A helical surface that mixes small side chains with charged ones poses an awkward chemical problem. Its alanines and threonines offer only modest patches to bury, and its aspartate, glutamate, lysine and arginine side chains give up water at a cost unless they find suitable partners. A nanobody (VHH) faces such a site on this target, a Eubacteriales member of the WXG100 family (proteins of about 100 residues with a WXG motif).

Target sequence: MADIVYRFEEMKTAAAQIEDIAARYKAASETFQKDFADAASGWEGASKDKLSAFVQGPVNEYMGTTVPGIVTALAELIKANAEQMEKADQQIADNIPSQL

Starting nanobody: EVQLLESGGGEVQPGGSLRLSCAASGFTFSDSAMSWYRQAPGKQREWVSVIFSSGDTEYAESVKGRFTISRDNAKNTLYLQMSSLRAEDTAVYYCAKFAYSGGGSDRLYWGQGTLVTVKP

Here is the predicted structure of the unmutated complex.
């Protein structure tokens, strides 16, 4: 038997925590891109050019945008559900008479 | 609508200090991770720092110990305190919010930027 009020706040807290996870992943991706660029700065050759294009293009897109975006969409869904449930509960409460 | 407005940029000498502000609206600020990015002339934007909704912080290695990110949830404002500034810190600084609906190609909303110039 769930406490509906407690669930709304818990869901919103979980959504904020999931958003923080997405942001941590994005920060890690940014650090990786910088570290790669630094490591490659003295490197010359066709292999470096090809690897750099792959890391800074597709890898960066996947790690820095796609993955954080999916995790953020989950947080968005959880928060939207919590807000919708909270509104529905308030509407029910507003219609319960306090006097007869 | 998410709106981010940076301010506090200007010219400063090496070793100097500057505090940037970002006024935020259109979302629940206290629930969001907030970041600073910068873009030097002719370079790609690079991440500077993030402050999470928990209050935890992370920094790019190049700014650790010199920059401090903070937030004031009552004022919906993000800050970046910069000290021991170097010529390499010259850039347009951007406030960024992690997007969870809409958002650009980076899943971030961006402010307009504020220019910081460190002159010898």
């Amino acid at each position: 038997m769930a406490d509906i009020v407690y669930r709304f706040e818990e869901m919103k807290t979980a959504a904020a925590q999931i958003e923080d996870i997405a942001a941590r992943y994005k920060a890690a991706s940014e650090t990786f891109q910088k570290d790669f660029a630094d490591a490659a700065s003295g490197w010359e050759g066709a292999s470096k050019d090809k690897l750099s294009a792959f890391v800074q293009g597709p890898v960066n897109e996947y790690m820095g945008t796609t993955v954080p975006g999916i995790v953020t969409a989950l947080a968005e869904l959880i928060k939207a559900n919590a807000e919708q449930m909270e509104k529905a509960d308030q509407q029910i409460a507003d219609n319960i008479p306090s006097q007869l | 609508e998410v709106q981010l407005l940076e301010s506090g940029g200007g010219e400063v000498q090496p070793g100097g200090s500057l505090r940037l502000s970002c006024a935020a609206s259109g979302f629940t600020f206290s629930d969001s991770a907030m970041s600073w990015y910068r873009q030097a002339p002719g370079k790609q934007r690079e991440w500077v720092s993030v402050i999470f909704s928990s209050g935890d912080t992370e920094y790019a290695e190049s700014v650790k110990g010199r920059f401090t990110i903070s937030r004031d949830n009552a004022k919906n404002t993000l800050y970046l305190q910069m000290s021991s500034l170097r010529a390499e810190d010259t850039a347009v600084y951007y406030c960024a919010k992690f997007a969870y609906s809409g958002g650009g190609s980076d899943r971030l909303y961006w402010g307009q930027g504020t220019l910081v110039t460190v002159k010898p």

Every structure here, and every gain, loss or neutral result, is a computational estimate rather than a measurement. Numbering runs sequentially along each chain and follows no antibody scheme.

At the start, the nanobody's second binding loop, CDR2, sits over target Asp20, Ala23 and Arg24. CDR3 reaches target Glu19, Lys26 and the stretch from Thr65 to Thr72, while Asp31 in CDR1 pairs with target Lys79. Framework residues Tyr37 and Trp47 lie against target Glu30. Each trial edits the best nanobody so far, the incumbent, and is judged against it.

Trial 1 makes two CDR3 edits, Lys97Leu and Arg107Asn. Lys97 forms a salt bridge with target Glu19, and Arg107 rests against target Thr65. The variant comes out ahead in the prediction and becomes the incumbent. Leu97 has no lasting partner, but Asn107 hydrogen-bonds to the backbone of Thr65. That bond may outweigh the lost salt bridge, although the two edits cannot be judged separately.

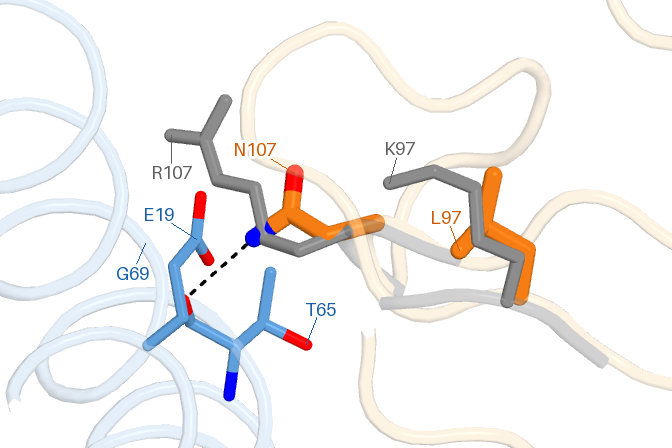
Arg107Asn and Lys97Leu near target Glu19, Thr65 and Gly69, with old side chains gray, new ones orange and target residues blue. These views use one predicted model apiece and draw its polar contacts as dashes; the text follows the consensus of the predictions, so the two can differ.

Trial 2 combines Phe52Tyr in CDR2 with Leu97Lys, Ala99Ser and Leu108Gln in CDR3. Phe52 covers target Asp20, Ala23 and Arg24, Leu97 is unengaged, Ala99 grazes target Thr72 and Glu76, and Leu108 leans on target Lys26. The predicted effect is positive, and all four edits are carried forward. Tyr52 and Gln108 keep their predecessors' contacts, Lys97 finds no steady partner in this model, and Ser99 hydrogen-bonds to Glu76. Binder Phe98 and Asn107 also settle against target Thr72 and Thr65, respectively. Giving a carboxylate a hydroxyl partner plausibly helps, but the credit belongs to the set.

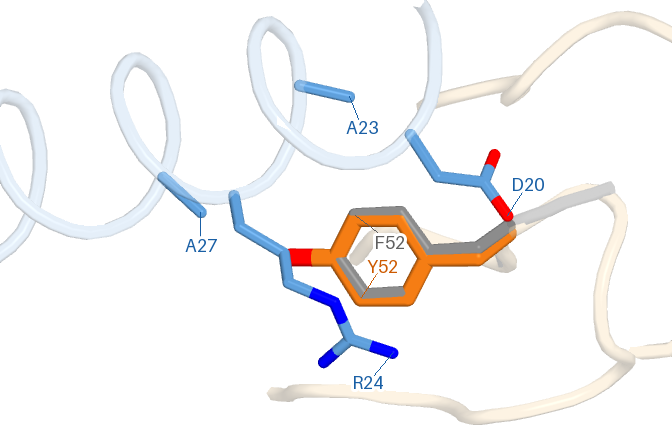
Phe52Tyr beside target Asp20, Ala23, Arg24 and Ala27.

Trial 3 tests Ser53Thr and Gln108Leu. Ser53, in CDR2, holds target Asp20 through backbone and side-chain hydrogen bonds, and Gln108 lies along target Lys26. The pair is predicted to be tolerated, without gain, so the incumbent stays. Thr53 keeps the bonds and adds packing against Asp20, while Leu108 only brushes Lys26. Threonine retains the hydroxyl, which probably lets it stand in for serine.

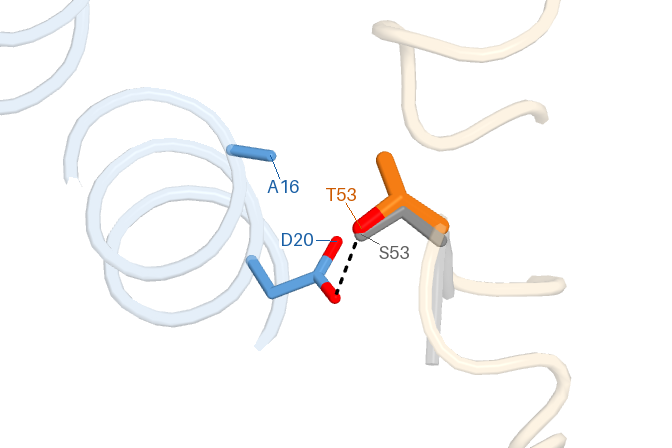
Ser53Thr with target Ala16 and Asp20.

Trial 4 introduces Ser53Tyr, at the same partner of Asp20, and Ser105Tyr, at a CDR3 residue that skims target Thr65. Predicted affinity is about level, and neither edit is kept. Tyr53 retains the backbone bond, loses the side-chain bond and lies against target Ala16 and Gln17; Tyr105 makes no stable contact. Binder Ser54 gains a hydrogen bond to target Arg24, but the salt bridges of binder Asp31 and Glu58 disappear, as does the packing of Asn107. Gains and losses may simply cancel.

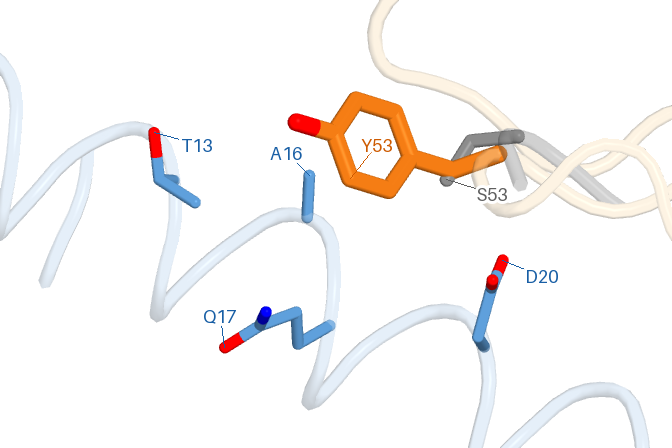
Ser53Tyr with target Thr13, Ala16, Gln17 and Asp20.

In trial 5, Tyr52Leu replaces the ring spanning target Asp20, Ala23 and Arg24, and Gln108Arg changes the neighbor of target Lys26. The variant comes out far behind in the prediction. Leu52 reaches only Asp20, Arg108 has no steady partner, and binder Phe98 and Asn107 lose their packing on target Thr72 and Thr65. Branched leucine probably cannot cover the patch as a flat ring does, and arginine may also be repelled by Lys26.

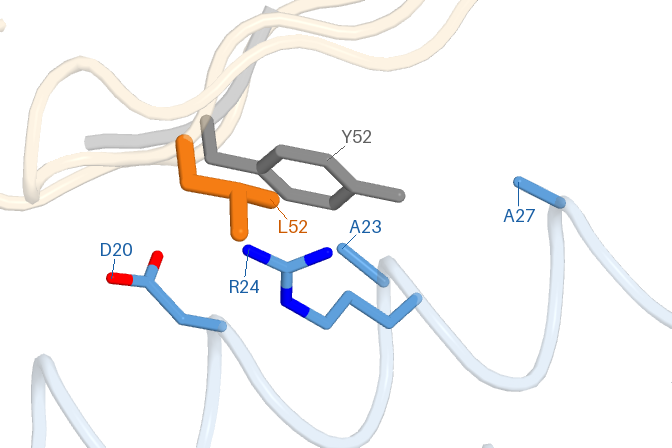
Tyr52Leu against target Asp20, Ala23, Arg24 and Ala27.

Trial 6 edits CDR3 with Tyr100Asn and Asp106His. Tyr100 lies across target Gly69, Thr72 and Ala73, whereas Asp106 scarcely reaches target Thr65. Together the edits are expected to reduce affinity. Asn100 keeps only Thr72, His106 makes a backbone hydrogen bond with target Lys26, and binder Phe98 trades target Gly69 for Ala22. Glycine and alanine leave room for a ring to lie close to the helix, and the new bond apparently does not repay the lost coverage.

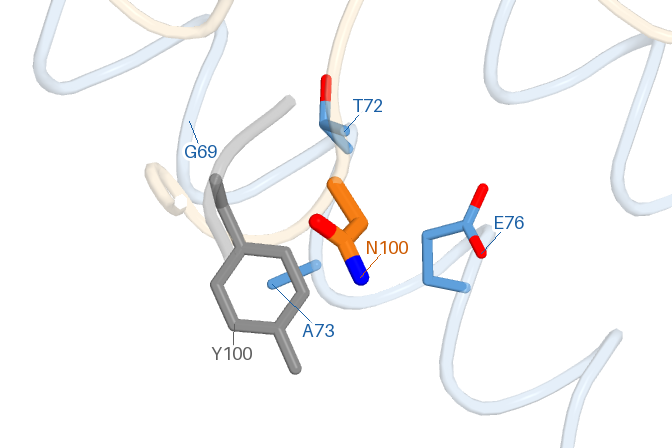
Tyr100Asn near target Gly69, Thr72, Ala73 and Glu76.

Trial 7 pairs Tyr52Trp with Ser53Arg, changing both the ring over target Asp20, Ala23 and Arg24 and the serine bonded to Asp20. The predicted effect is strongly negative. The nanobody cannot be placed reliably on the target, so there are no new contacts to interpret. Two enlarged neighbors may crowd the helix; an aromatic residue at 52 is evidently no guarantee.

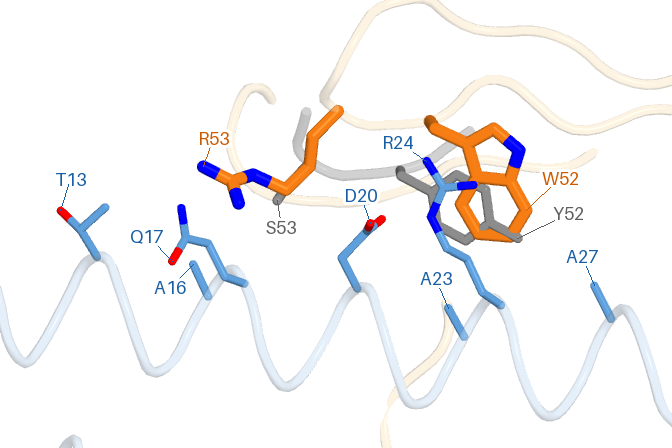
Tyr52Trp and Ser53Arg among target residues including Ala16, Asp20, Ala23 and Arg24.

Trial 8 brings Ser53Trp and Asp56Trp into CDR2, where Ser53 bonds to target Asp20 and Asp56 forms a salt bridge with target Arg24. This is predicted to be severely damaging, and the modelled complex is too uncertain to read. Since tyrosine at 53 is tolerated in trial 4, bulk there is an incomplete explanation. Losing both polar interactions while accommodating two indole rings is a likelier one.

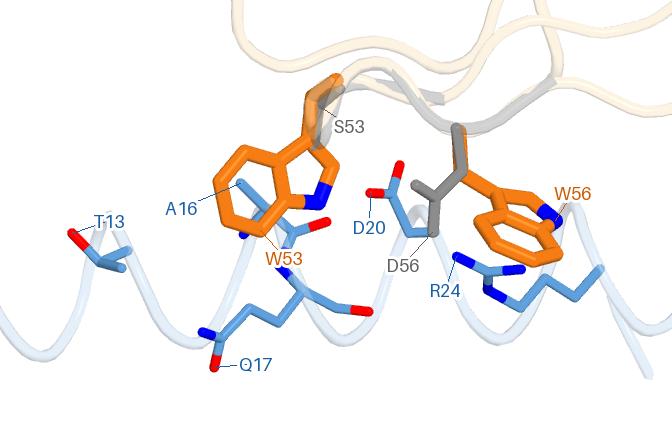
Ser53Trp and Asp56Trp, laid onto the earlier design's pose, with target Thr13, Ala16, Gln17, Asp20 and Arg24.

Trial 9 makes Tyr52Gln and Asn107Ser, at the residues resting on the target's Ala23 patch and on its Thr65. The variant falls far behind in the prediction, with no dependable binding geometry. Glutamine can hydrogen-bond but lacks a broad ring face, so lost packing is a reasonable guess, though the shorter side chain at 107 may contribute.

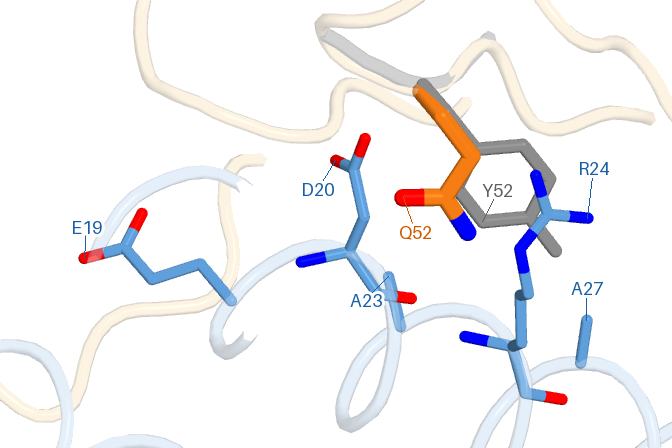
Tyr52Gln, superimposed on the earlier design's pose, with target Glu19, Asp20, Ala23, Arg24 and Ala27.

Trial 10 applies Tyr52Arg and Ser53Asp. Both old residues contact target Asp20, and the tyrosine also covers Ala23 and Arg24. The edits are expected to reduce affinity sharply. No trustworthy arrangement emerges, but the incumbent's geometry suggests a reason: Asp53 would put a carboxylate beside Asp20 where a hydrogen-bond donor stood, and Arg52 would bring positive charge close to Arg24.

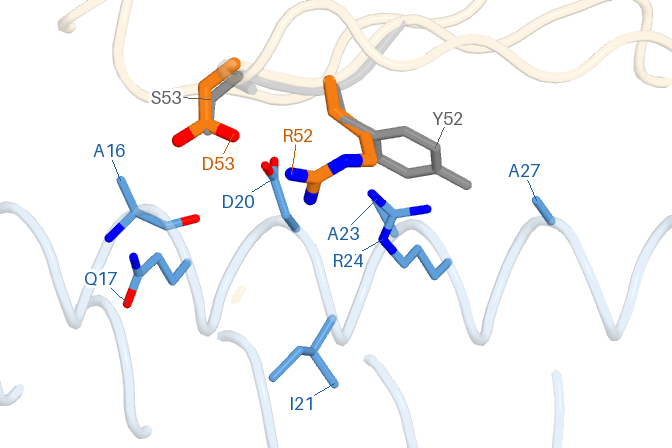
Tyr52Arg and Ser53Asp, laid onto the earlier design's pose, near target residues including Asp20, Ile21, Ala23 and Arg24.

Trial 11 spans all three loops with Ala33Gly, Tyr52Asp, Ser99Arg and Asn107Leu. Ala33, in CDR1, lightly touches target Asp20 and Ala23, which Tyr52 also covers; Ser99 bonds to target Glu76, and Asn107 meets target Thr65. The predicted effect is heavily negative, and the nanobody's placement is unresolved. Asp52 would remove the ring and could repel Asp20, but four simultaneous edits leave the blame undivided.

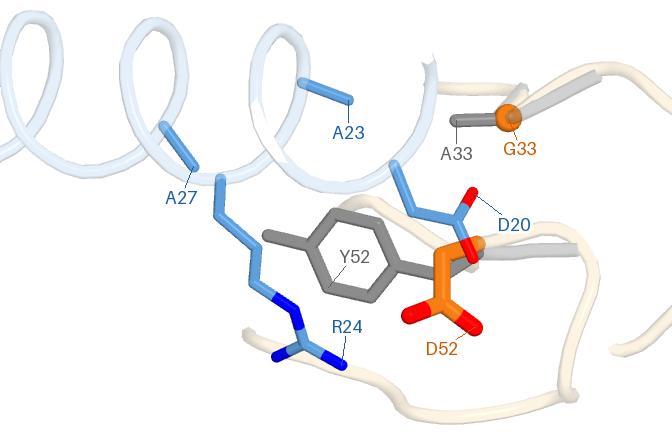
Tyr52Asp and Ala33Gly, overlaid on the earlier design's pose, with target Asp20, Ala23, Arg24 and Ala27.

Trial 12 tries Ala33Val and Tyr52His, at the light and the close contact with target Asp20 and Ala23. The combination is predicted to be very damaging and yields no credible docked structure. Histidine's ring is smaller and more polar than tyrosine's and may cover the patch poorly, while valine may need more room than position 33 offers.

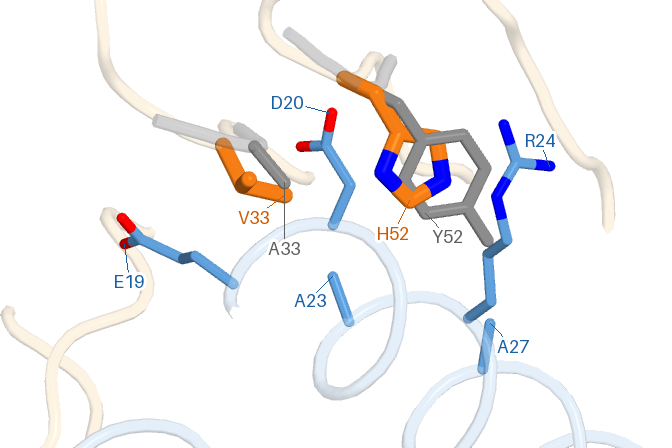
Tyr52His and Ala33Val beside target Glu19, Asp20, Ala23, Arg24 and Ala27.

Trial 13 makes Asn107Arg and Gln108Asn in the incumbent from trial 2, where these residues lie against target Thr65 and Lys26, respectively. The pair is expected to enhance affinity, and both edits are kept. Arg107, the starting residue at that position, rests on Thr65, while Asn108 hardly reaches Lys26. Binder Phe98 gains contact with Thr65, and binder Tyr100 gives up target Gly69 but adds a backbone hydrogen bond to target Glu76. The benefit may come from a better seating of CDR3 as a whole.

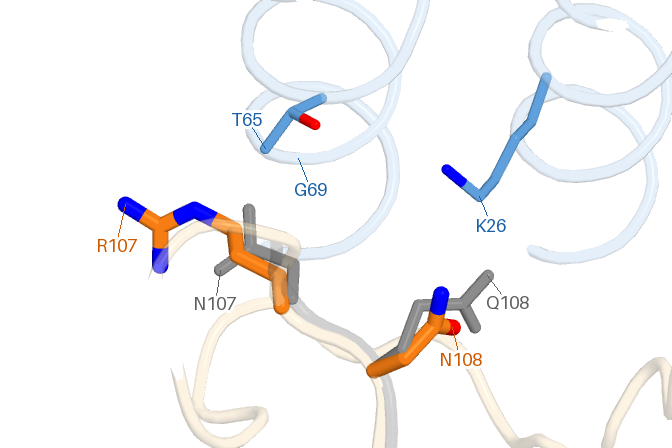
Asn107Arg and Gln108Asn with target Lys26, Thr65 and Gly69.

Trial 14 tests Asp31Tyr and Phe98Asn. Asp31 touches target Ala16 and pairs with Lys79, and Phe98 sits among target Lys26, Thr65, Pro68, Gly69 and Thr72. The variant comes out behind in the prediction. Tyr31 hydrogen-bonds to target Glu9 and lies against Lys12, Ala16 and Lys79, but Asn98 makes only glancing contacts, and binder Tyr100 loses its bond to target Glu76. Losing a ring that bridges two helical stretches, along with the salt bridge, probably outweighs what Tyr31 adds.

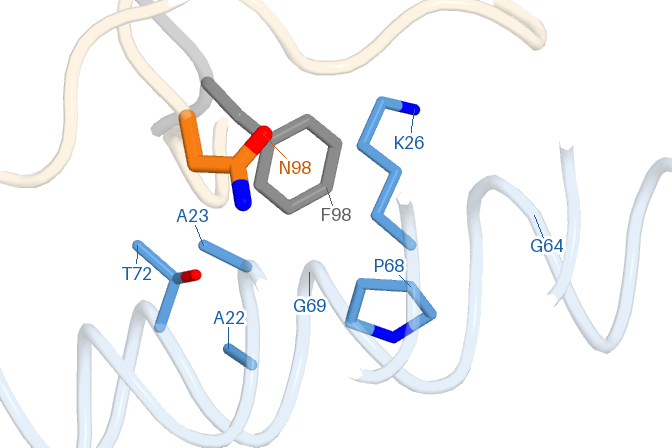
Phe98Asn among target residues including Lys26, Pro68, Gly69 and Thr72.

Trial 15 couples Tyr52Leu, at the ring over target Asp20, Ala23 and Arg24, with Asn108Asp, at a marginal contact with target Lys26. The predicted effect is large and negative. Leu52 reaches Asp20 and Arg24 but misses Ala23, and Asp108 forms no steady pair with Lys26. Binder Phe98 loses target Thr65 and Gly69, although Tyr100 picks up the latter. Leu52 now fares badly alongside either charge at 108, which points to the missing ring without isolating it.

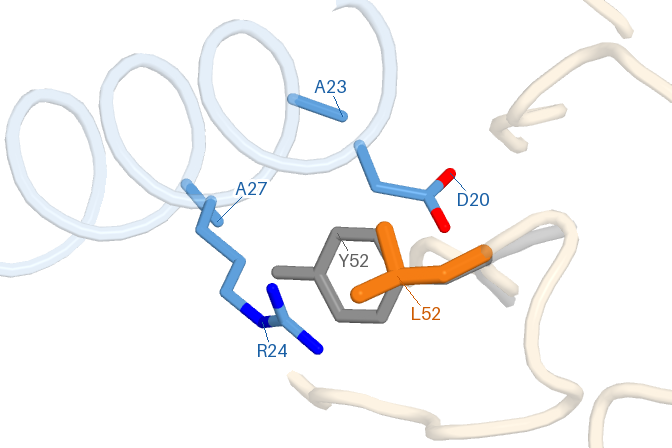
Tyr52Leu near target Asp20, Ala23, Arg24 and Ala27.

Trial 16 combines Tyr52Asn, Glu58Asp, Phe98Leu and Ser99Gly. Tyr52 covers the target's Ala23 patch, Glu58 in CDR2 pairs with target Arg24, Phe98 spans from target Lys26 to Thr72, and Ser99 bonds to target Glu76. The set is expected to reduce affinity greatly, and no reliable complex is modelled. Every edit shrinks a contacting side chain, so several interactions may weaken at once.

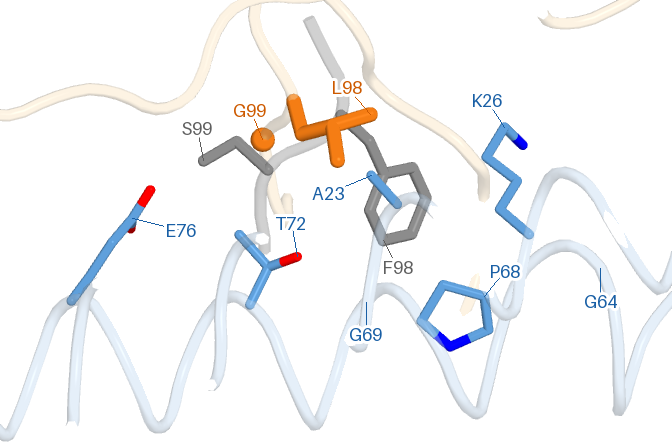
Phe98Leu and Ser99Gly, laid onto the earlier design's pose, with target residues including Lys26, Pro68, Thr72 and Glu76.

The best design overall is that of trial 13. It comes out far ahead of the start in the prediction, with moderate confidence in its modelled interface. Its net edits are Phe52Tyr, Ala99Ser and Leu108Asn.

Final nanobody: EVQLLESGGGEVQPGGSLRLSCAASGFTFSDSAMSWYRQAPGKQREWVSVIYSSGDTEYAESVKGRFTISRDNAKNTLYLQMSSLRAEDTAVYYCAKFSYSGGGSDRNYWGQGTLVTVKP

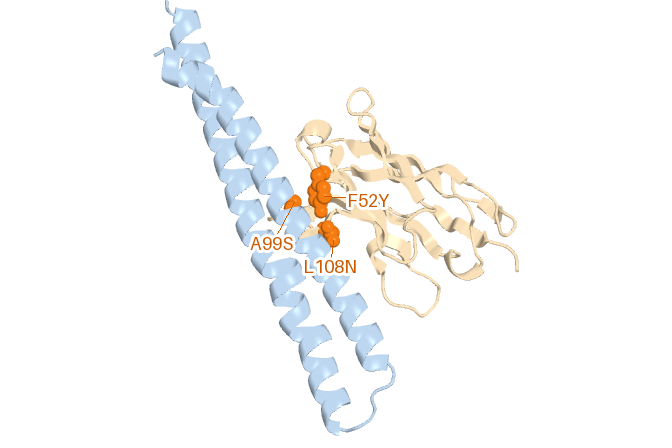
The whole final complex, with the target pale blue, the binder pale orange and side chains that differ from the start as orange spheres.

The predictions favor a binder that lays aromatic rings over this target's small residues: Tyr52 over Ala23 and its charged neighbors, Phe98 between Lys26 and the Pro68 region, and Tyr100 over Thr72 and Ala73. Around the rings they favor small hydrogen-bonding residues, with Ser53 (or threonine) and Ser54 at target Asp20, Ser99 at target Glu76 and Thr28 at target Lys79. The favored design also matches charges, setting binder Asp31 against Lys79, Asp56 and Glu58 against Arg24, and Lys97 against Glu19, although that last pairing appears dispensable. Its Arg107 rests on target Thr65, and its untested framework Tyr37 and Trp47 cover target Glu30. Binder positions 105 and 108 look more permissive.

The predictions disfavor shrinking the rings at 98 and 100, stripping CDR2 of its partners for target Asp20 and Arg24 together, and placing like charges beside those two residues. Above all, they favor keeping tyrosine or phenylalanine at binder position 52: every variant with anything else there falls far behind, though always in company with other edits.